The target is a nuclear transport factor 2 family protein from Cytophagales.

Target sequence: MHEAIIRDFYTAFNRKDYAAMQALYHPQATFYDPVFQQLDTAEVKAMWQMLLTASRDLAVKAHTIQTTGNRGSCTWEACYTFSRTGRLVHNIVQATFEFRDGKIYRHTDRFDFWRWSRQALGAAGWLLGWSPMVRNKVRQTARRGLDAFLAARR

Starting binder sequence: SKEKEQDEPLMKLAKPAEKLAYRLAFLDFLRKLRDGESQSFEDILKEFKDNKKQIKKDFKNLFEFIEDKSDDFNPFN

Folding the sequences together gives this model.
């Protein structure tokens, strides 16, 4: 049942068990979110490993889980300290899923980037976080980190 | 080089934005002086000073982020 896959994913996420999260992806899965944008299967698996290996106080919970046919959705929330600023973040994310062969085949996260930047960056986020320049800087920095992580795993 | 080309315009925007943030904090201070029936002047002044300090920290963090070329970005840490 696809609902159990969603529950297992966020249970693993909250306990920082990236291997369990990685195992739930289809070998040809894709992922999208506003920060990392489009990732293939190797990249999304690496992304979760990278993020959770460095995690210090991240807490994650999912709710409003719905499934119909080969599709699913939920809302999940993350609470953590953003280390660059020391500010507390409570991000609220809408997740949608497409399933294939009992695995996550397409995974999309959506959240309000300006809301995230207001929390993470404070006054700077309030005044500048709606701008493409801040969003693009966050995206570039995130991609650079993921690429470096992928290169180091060889 | 592409990052540097984007960083320069962002830094040029961020400096005036910091000045704007201080002005908004001062206007909020004036508003609380007018409307703050349950707060003392000393409490309102302390909030204003704390806000200015936090604005300075927020923009210092942004400037460092813009200039940072490290490989260790993590939105969860």
């Amino acid at each position: 049942m696809h609902e159990a896959i969603i529950r297992d994913f966020y249970t693993a996420f909250n306990r920082k068990d990236y291997a369990a999260m990685q195992a739930l992806y289809h070998p040809q899965a894709t992922f999208y979110d506003p920060v990392f944008q489009q990732l293939d299967t190797a990249e999304v698996k690496a992304m979760w490993q990278m993020l959770l290996t460095a995690s210090r106080d991240l807490a994650v919970k999912a709710h409003t889980i719905q499934t119909t046919g080969n599709r699913g959705s939920c809302t999940w929330e993350a609470c953590y300290t953003f280390s660059r600023t020391g500010r507390l973040v409570h991000n609220i994310v809408q997740a949608t899923f497409e399933f294939r062969d009992g695995k996550i085949y397409r995974h999309t996260d959506r959240f309000d980037f300006w809301r995230w930047s207001r929390q993470a960056l404070g006054a700077a986020g309030w005044l500048l976080g709606w701008s493409p320049m801040v969003r693009n800087k966050v995206r570039q920095t995130a991609r650079r980190g993921l690429d470096a992580f992928l290169a180091a795993r060889r | 080089s592409k990052e540097k080309e984007q960083d320069e315009p962002l830094m040029k925007l961020a400096k005036p934005a910091e000045k704007l943030a201080y002005r908004l904090a001062f206007l909020d201070f004036l508003r609380k002086l007018r409307d703050g029936e349950s707060q003392s002047f000393e409490d309102i002044l302390k909030e204003f000073k704390d806000n200015k300090k936090q604005i300075k920290k927020d923009f210092k963090n942004l400037f460092e982020f813009i200039e940072d070329k490290s490989d260790d970005f993590n939105p969860f840490n």

All structures and binding outcomes described here are computed predictions, with no experimental measurements behind them.

## Round 1: A17→G

A17, in the binder's first helix, rests its methyl group against the target's L127 and L128. With A17→G, predicted binding is much weaker, and the model no longer places the binder with confidence. Glycine removes the nonpolar contact and also makes a helix less stable, and either effect could be responsible. The starting sequence remains the working design.

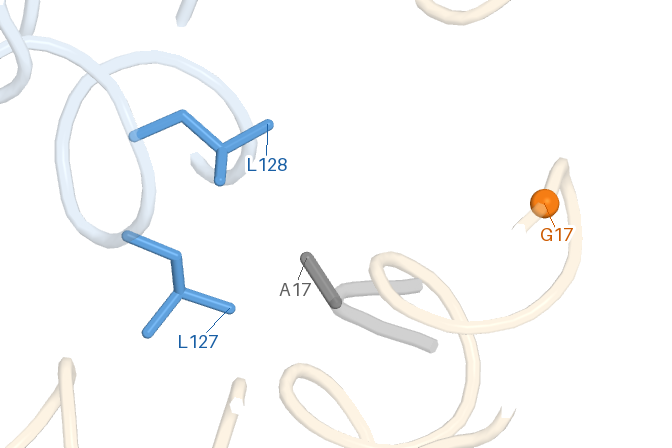
A17→G overlaid on the starting pose beside target L127 and L128, with the old side chain in gray, the new residue in orange and target residues in blue. Only one of the repeated predictions is pictured each time, with dashes for its possible hydrogen bonds; some don't hold up in repeat predictions, and the text doesn't count them.

## Round 2: P75→I

P75 lies in the binder's C-terminal loop, where its ring touches target L51 and its backbone hydrogen-bonds to Y80. The substitution P75→I is predicted to strengthen binding. Isoleucine keeps the backbone bond and now packs against target W116 in place of L51. Its branched hydrocarbon side chain probably reaches an aromatic surface that the compact proline ring cannot. This variant becomes the working design.

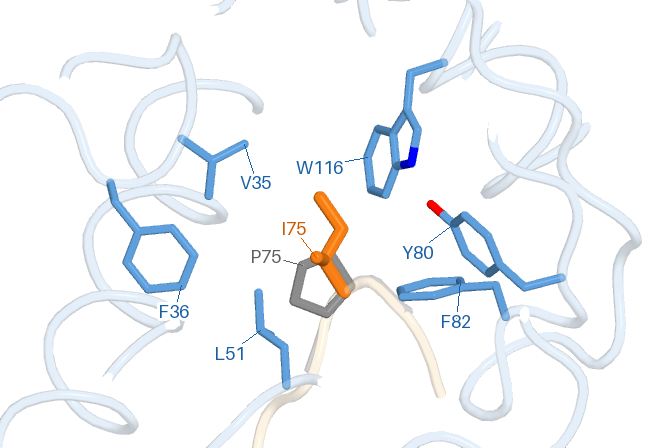
P75→I among target V35, L51, Y80, F82 and W116.

## Round 3: F26→Y

F26→Y adds a hydroxyl to a first-helix residue that has no lasting contact with the target. Predicted affinity is essentially unchanged. Tyrosine also stays clear of the target, which likely explains the indifference. A hydrogen bond appears elsewhere, between binder S70 and target R84, without evident benefit, and the working design keeps F26.

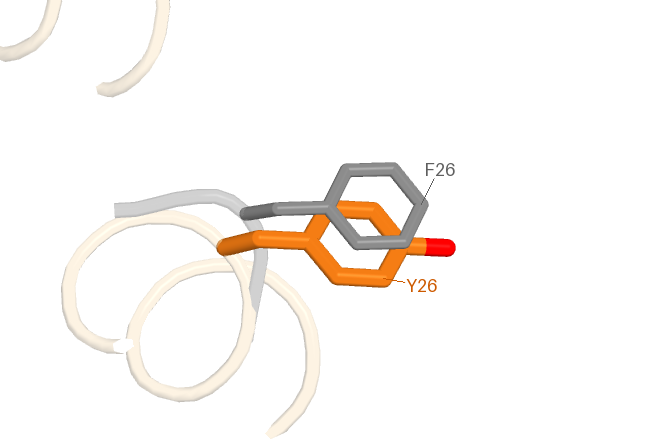
F26→Y, with no target residue near enough to be drawn.

## Round 4: D58→W

In the binder's second helix, D58 forms a salt bridge with target R87, hydrogen-bonds to the backbone of A123, and sits against G122 and A123. Predicted affinity decreases sharply with D58→W, and no reliable bound arrangement emerges. Aspartate seems well matched to this spot, being short enough to approach the target's backbone and charged to pair with arginine. Tryptophan gives up the charge and needs far more room. D58 stays.

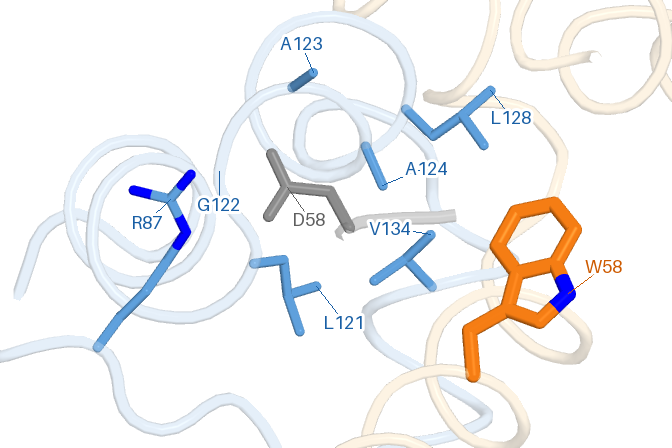
D58→W overlaid on the working design's pose, near target R87 and L121 through A124.

## Round 5: Q54→K

Binder Q54, a turn earlier in the same helix, only grazes target R87. After Q54→K, predicted binding is about the same. Lysine is just as marginal a neighbor of R87. Bringing positive charges together might be expected to cost something, but a long, flexible side chain can probably hold its charge out in solvent. The substitution is not adopted.

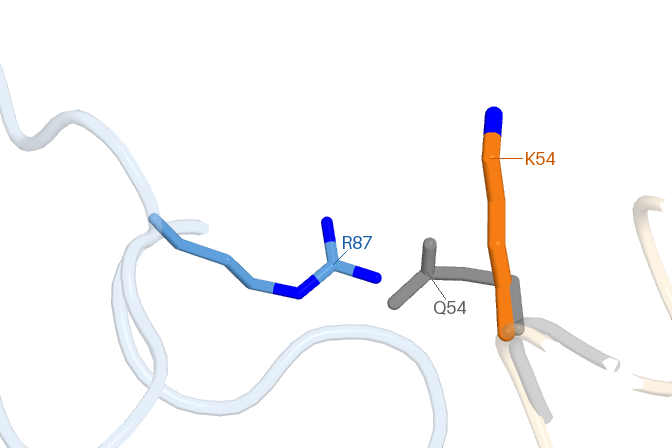
Q54→K next to target R87.

## Round 6: A17→I

In the working design, binder A17 touches target L128. The larger side chain introduced by A17→I leaves predicted affinity where it was. Isoleucine reaches both L127 and L128, so there is room for it, yet the extra contact earns nothing. Together with the glycine result, this suggests that the position needs a nonpolar side chain and that a methyl group is enough. Alanine is retained.

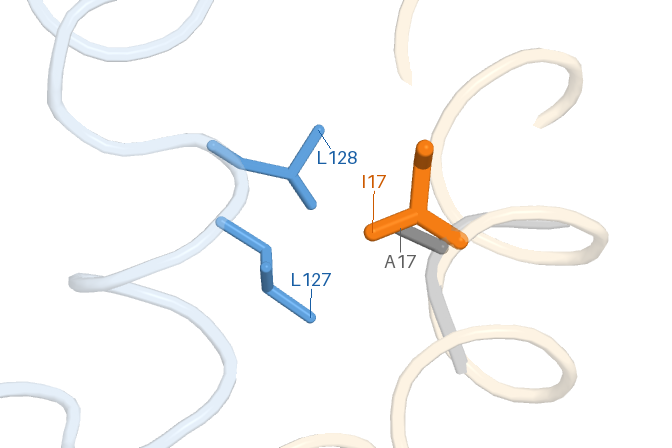
A17→I against target L127 and L128.

## Round 7: F73→Y

F73, in the binder's terminal loop, nestles among target F82, R84, T141 and A142. The F73→Y variant is predicted to bind more weakly. Tyrosine holds on to T141 and A142 but loses F82 and R84. The salt bridge from binder D72 to target R84 also disappears, as does the contact of binder N77 with target R56. The site may have no comfortable place for a hydroxyl, so that the ring shifts and disturbs the loop around it. F73 is kept.

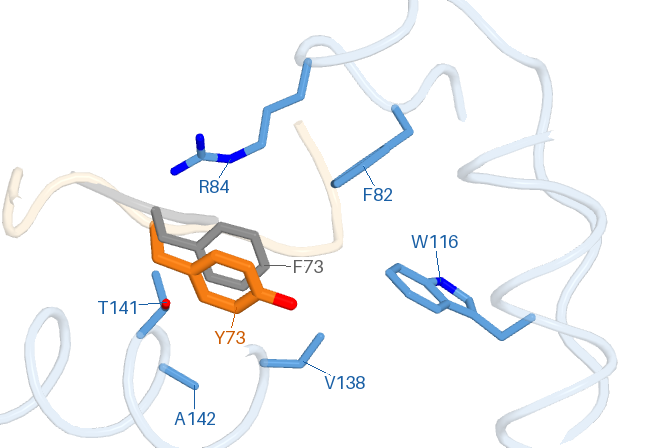
F73→Y surrounded by target F82, R84, W116, V138, T141 and A142.

## Round 8: N61→H

N61, on the binder's second helix, leans against target T85. N61→H makes no appreciable difference to predicted binding. Histidine touches the same threonine and finds no new partner, so either polar side chain appears adequate for this modest contact. The working design continues with asparagine.

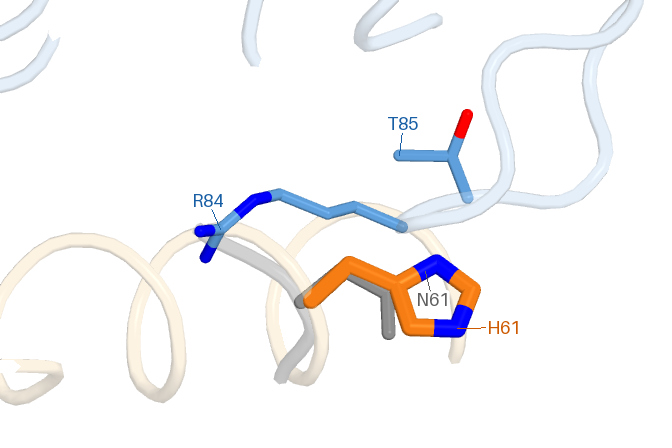
N61→H beside target R84 and T85.

## Round 9: D58→Y

D58→Y replaces the binder aspartate that pairs with target R87, lies against G122 and A123, and bonds to the A123 backbone. It is predicted to weaken binding severely, leaving the binder's placement uncertain. Tyrosine can form hydrogen bonds, but its hydroxyl is uncharged and sits at the far end of a rigid ring. The results for both aromatics point to a need for a compact acidic group, although they cannot separate lost charge from added bulk. Aspartate remains.

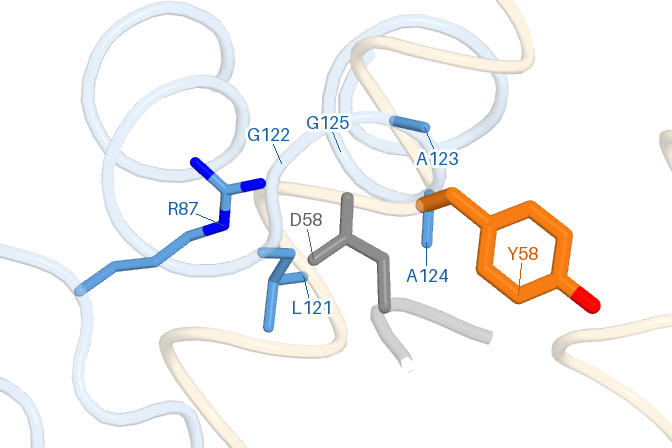
D58→Y overlaid on the working design's pose, near target R87 and L121 through G125.

## Round 10: K57→S

K57, in the binder's second helix, makes only glancing contact with target T85. Predicted affinity holds steady with K57→S. The shorter serine has no persistent contact with the target, which suggests that the lysine's reach and charge contribute little here. The working design is left as it is.

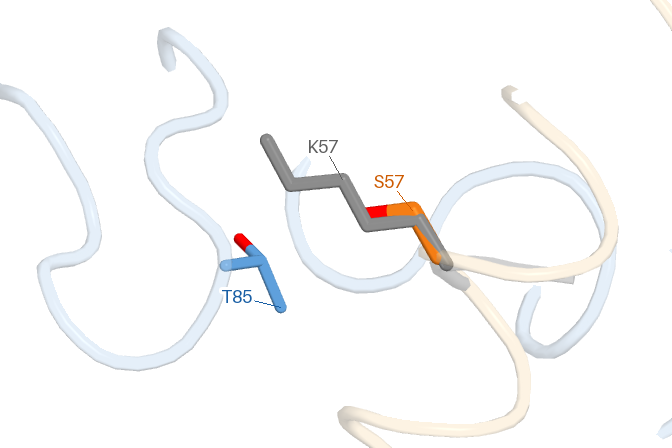
K57→S near target T85.

## Round 11: Q54→I

Q54→I puts a branched, nonpolar side chain where the binder's glutamine brushes target R87. Predicted binding is weaker. Isoleucine has the same faint contact, so the local picture does not explain the result.

Farther away, binder F76 gains a contact with target W76 and binder K69 moves away from the like-charged target K137, but the backbones of binder D68 and S70 lose their hydrogen bonds to target R144. Since lysine is tolerated, position 54 may prefer a flexible, polar residue, with isoleucine acting indirectly on the pose. Q54 stays.

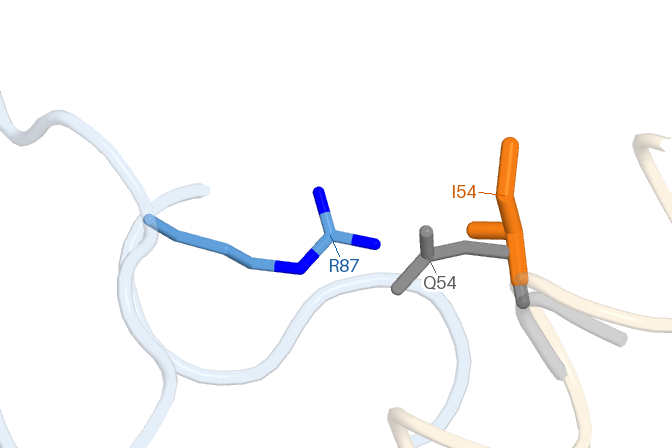
Q54→I next to target R87.

## Round 12: F59→L

The ring of F59, in the binder's second helix, covers target A123 and A124. F59→L brings a large decrease in predicted affinity, and the complex can no longer be modelled with confidence. Leucine is also hydrophobic, but it is smaller and lacks a flat face. Alanines offer little side chain to pack against, so the broad ring may be needed to fill the space above them. Phenylalanine is retained.

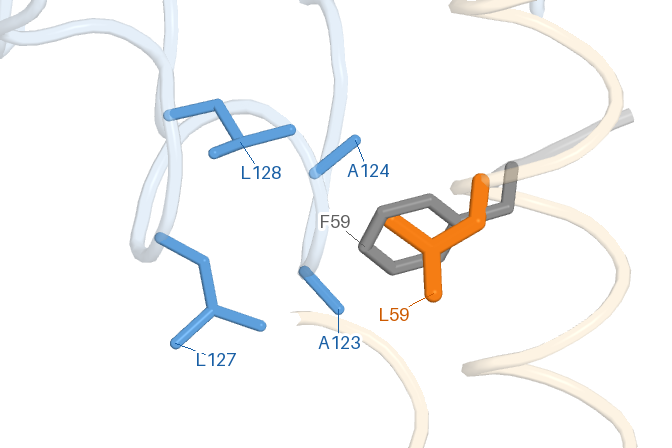
F59→L facing target A123, A124, L127 and L128.

## Round 13: N77→S

N77 ends the binder chain. It hydrogen-bonds to the backbone of target A54 and touches A54 and R56, while its own backbone bonds to target S83. With N77→S, predicted binding is comparable to that of the working design.

Serine preserves the A54 packing and the bond to S83. The hydrogen bond to A54 and the R56 contact are gone, as is the backbone bond from binder I75 to target Y80. These seem dispensable when a small, unbranched residue can still settle into the site. The substitution is not carried forward.

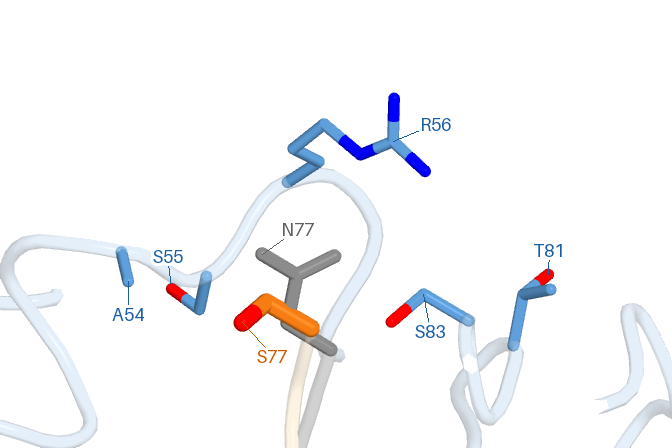
N77→S among target A54, S55, R56, T81 and S83.

## Round 14: I55→V

Binder I55, in the second helix, lies just within reach of target A123. Shortening it with I55→V has no clear effect on predicted affinity. Valine keeps the same slight contact, so the deleted carbon probably does little at the interface. The working design keeps isoleucine.

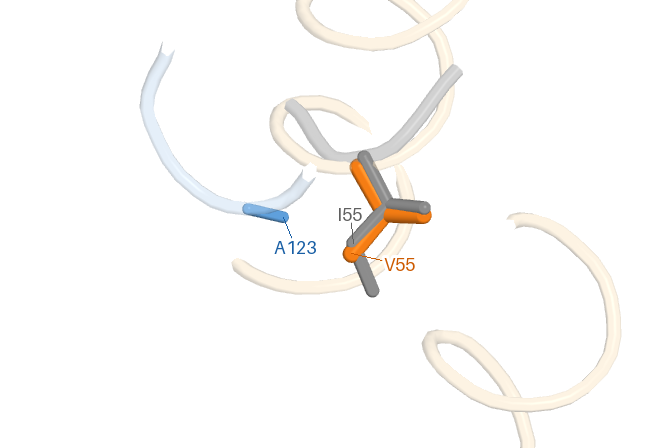
I55→V near target A123.

## Round 15: L10→F

L10, in the binder's first helix, packs against target M133, V134 and K137. L10→F is predicted to weaken binding. The ring retains M133 and V134 but trades K137 for L128. Binder F59 and L62 also come to touch L128, and binder Q54 settles against target R87.

Meanwhile, binder D7 loses its salt bridge to K137, the backbone of binder D68 loses its bond to target R144, and binder K69 moves away from K137. The larger side chain seems to reseat the binder, gaining nonpolar contact at the expense of useful polar pairings. L10 stays.

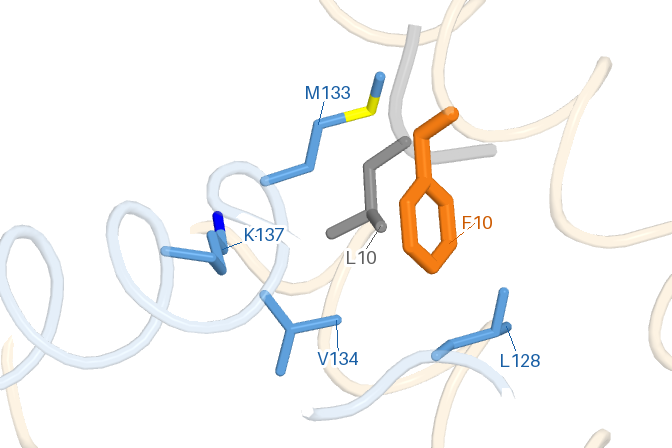
L10→F with target L128, M133, V134 and K137.

## Round 16: F76→W

Near the binder's C terminus, F76 sits in a hydrophobic pocket lined by target F13, L51, L58 and Y80. The F76→W variant is predicted to bind about as tightly as the working design.

The indole keeps L51 and Y80 but exchanges F13 and L58 for the target's W76, A78 and N91. Binder S70 gains a hydrogen bond to target R84, while binder N77 loses its packing against target A54. The pocket appears to accept either aromatic, with gains and losses roughly cancelling. F76 is kept.

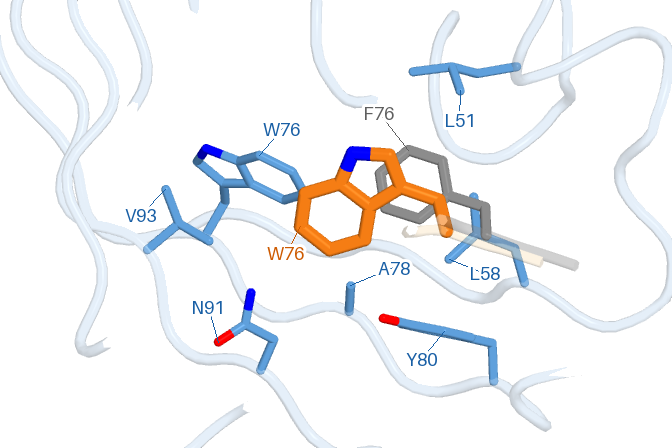
Binder F76→W among target L51, L58, W76, A78, Y80 and N91.

## Round 17: N77→T

N77→T alters the binder's terminal residue, which touches target A54 and R56 and hydrogen-bonds to the A54 backbone and to S83. Predicted binding is far weaker, and the model yields no dependable pose. Loss of the amide is an unlikely explanation on its own, because serine lacks it too. Threonine differs from serine by a methyl branch close to the backbone, which may crowd the site or restrict the shape of the chain's end. N77 remains.

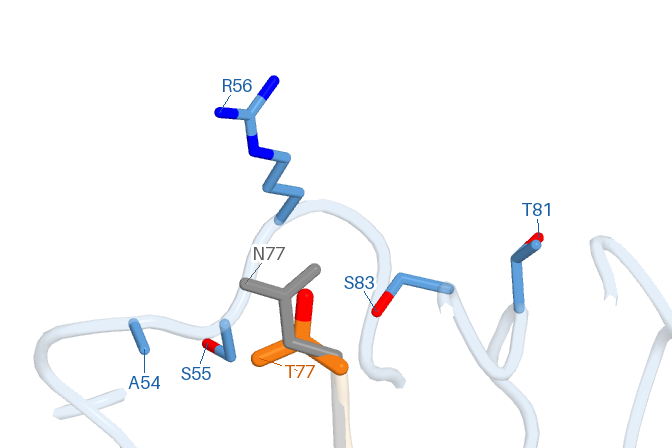
N77→T overlaid on the working design's pose, near target A54, S55, R56, T81 and S83.

## Round 18: P9→A

P9 sits early in the binder's first helix and packs against target M133. With P9→A, predicted affinity increases. Alanine scarcely reaches M133, so better local packing is an unlikely cause, but binder E3 gains a salt bridge to target K137. Proline lacks the backbone NH used in helical hydrogen bonding, whereas alanine favors helices. A more regular helix may therefore present E3 to the target more effectively. P9→A joins P75→I in the working design.

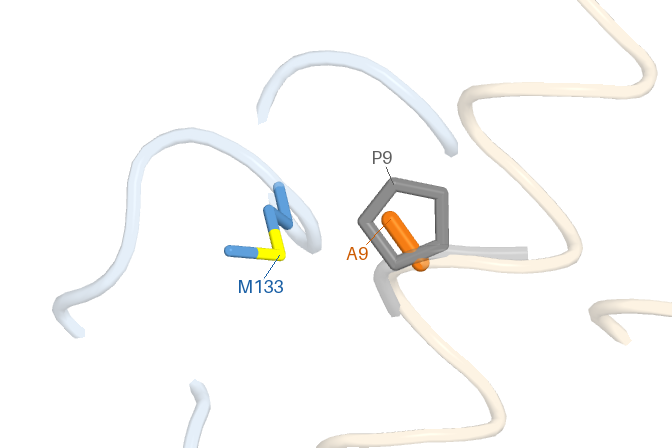
P9→A beside target M133.

## Round 19: N61→H

N61→H is now tested with A9 in place, the binder's asparagine still resting on target T85. Predicted binding again shows no meaningful change. Histidine reproduces the T85 contact, as it does in round 8, supporting the view that this position accepts either residue. The working design keeps N61.

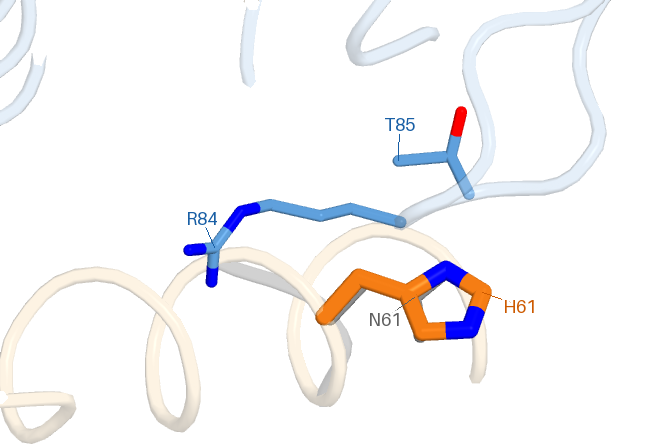
N61→H near target R84 and T85 in the binder carrying A9.

## The resulting design

The best design carries P9→A/P75→I. It has a confidently modelled interface and is predicted to bind more tightly than the starting binder.

Final binder sequence: SKEKEQDEALMKLAKPAEKLAYRLAFLDFLRKLRDGESQSFEDILKEFKDNKKQIKKDFKNLFEFIEDKSDDFNIFN

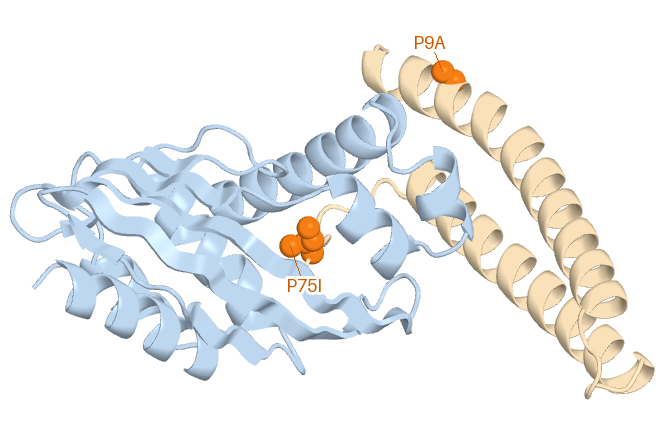
The whole final complex, with the target in pale blue, the binder in pale orange and the substituted side chains as orange spheres.

## What this target wants from a binder

The predictions favor a terminal loop that presents well-fitted hydrophobic side chains. These are phenylalanine at binder position 73 against target F82, R84, T141 and A142, isoleucine at 75 against W116, and phenylalanine or tryptophan at 76 beside L51 and Y80. The unbranched asparagine or serine suits position 77.

In the binder's second helix, they favor aspartate at 58, facing target R87 and the A123 backbone, and phenylalanine at 59 over A123 and A124. In the first helix, they favor alanine over proline at 9, leucine at 10 against target M133, V134 and K137, and alanine or isoleucine at 17 against L128.

Binder E3, D7 and D68 pair with the target's basic K137, R144 and R84, and binder L13, L62 and F65 add packing. These positions are untested, so the case for keeping them rests on their modelled contacts alone. Binder positions 26, 55, 57 and 61 tolerate the substitutions tried without gaining from them.

The predictions argue most strongly against glycine at 17, large aromatics at 58, leucine at 59 and threonine at 77, and also against phenylalanine at 10, isoleucine at 54 and tyrosine at 73. Several of these look conservative, yet on this target a single added hydroxyl or methyl group can be enough to weaken predicted binding.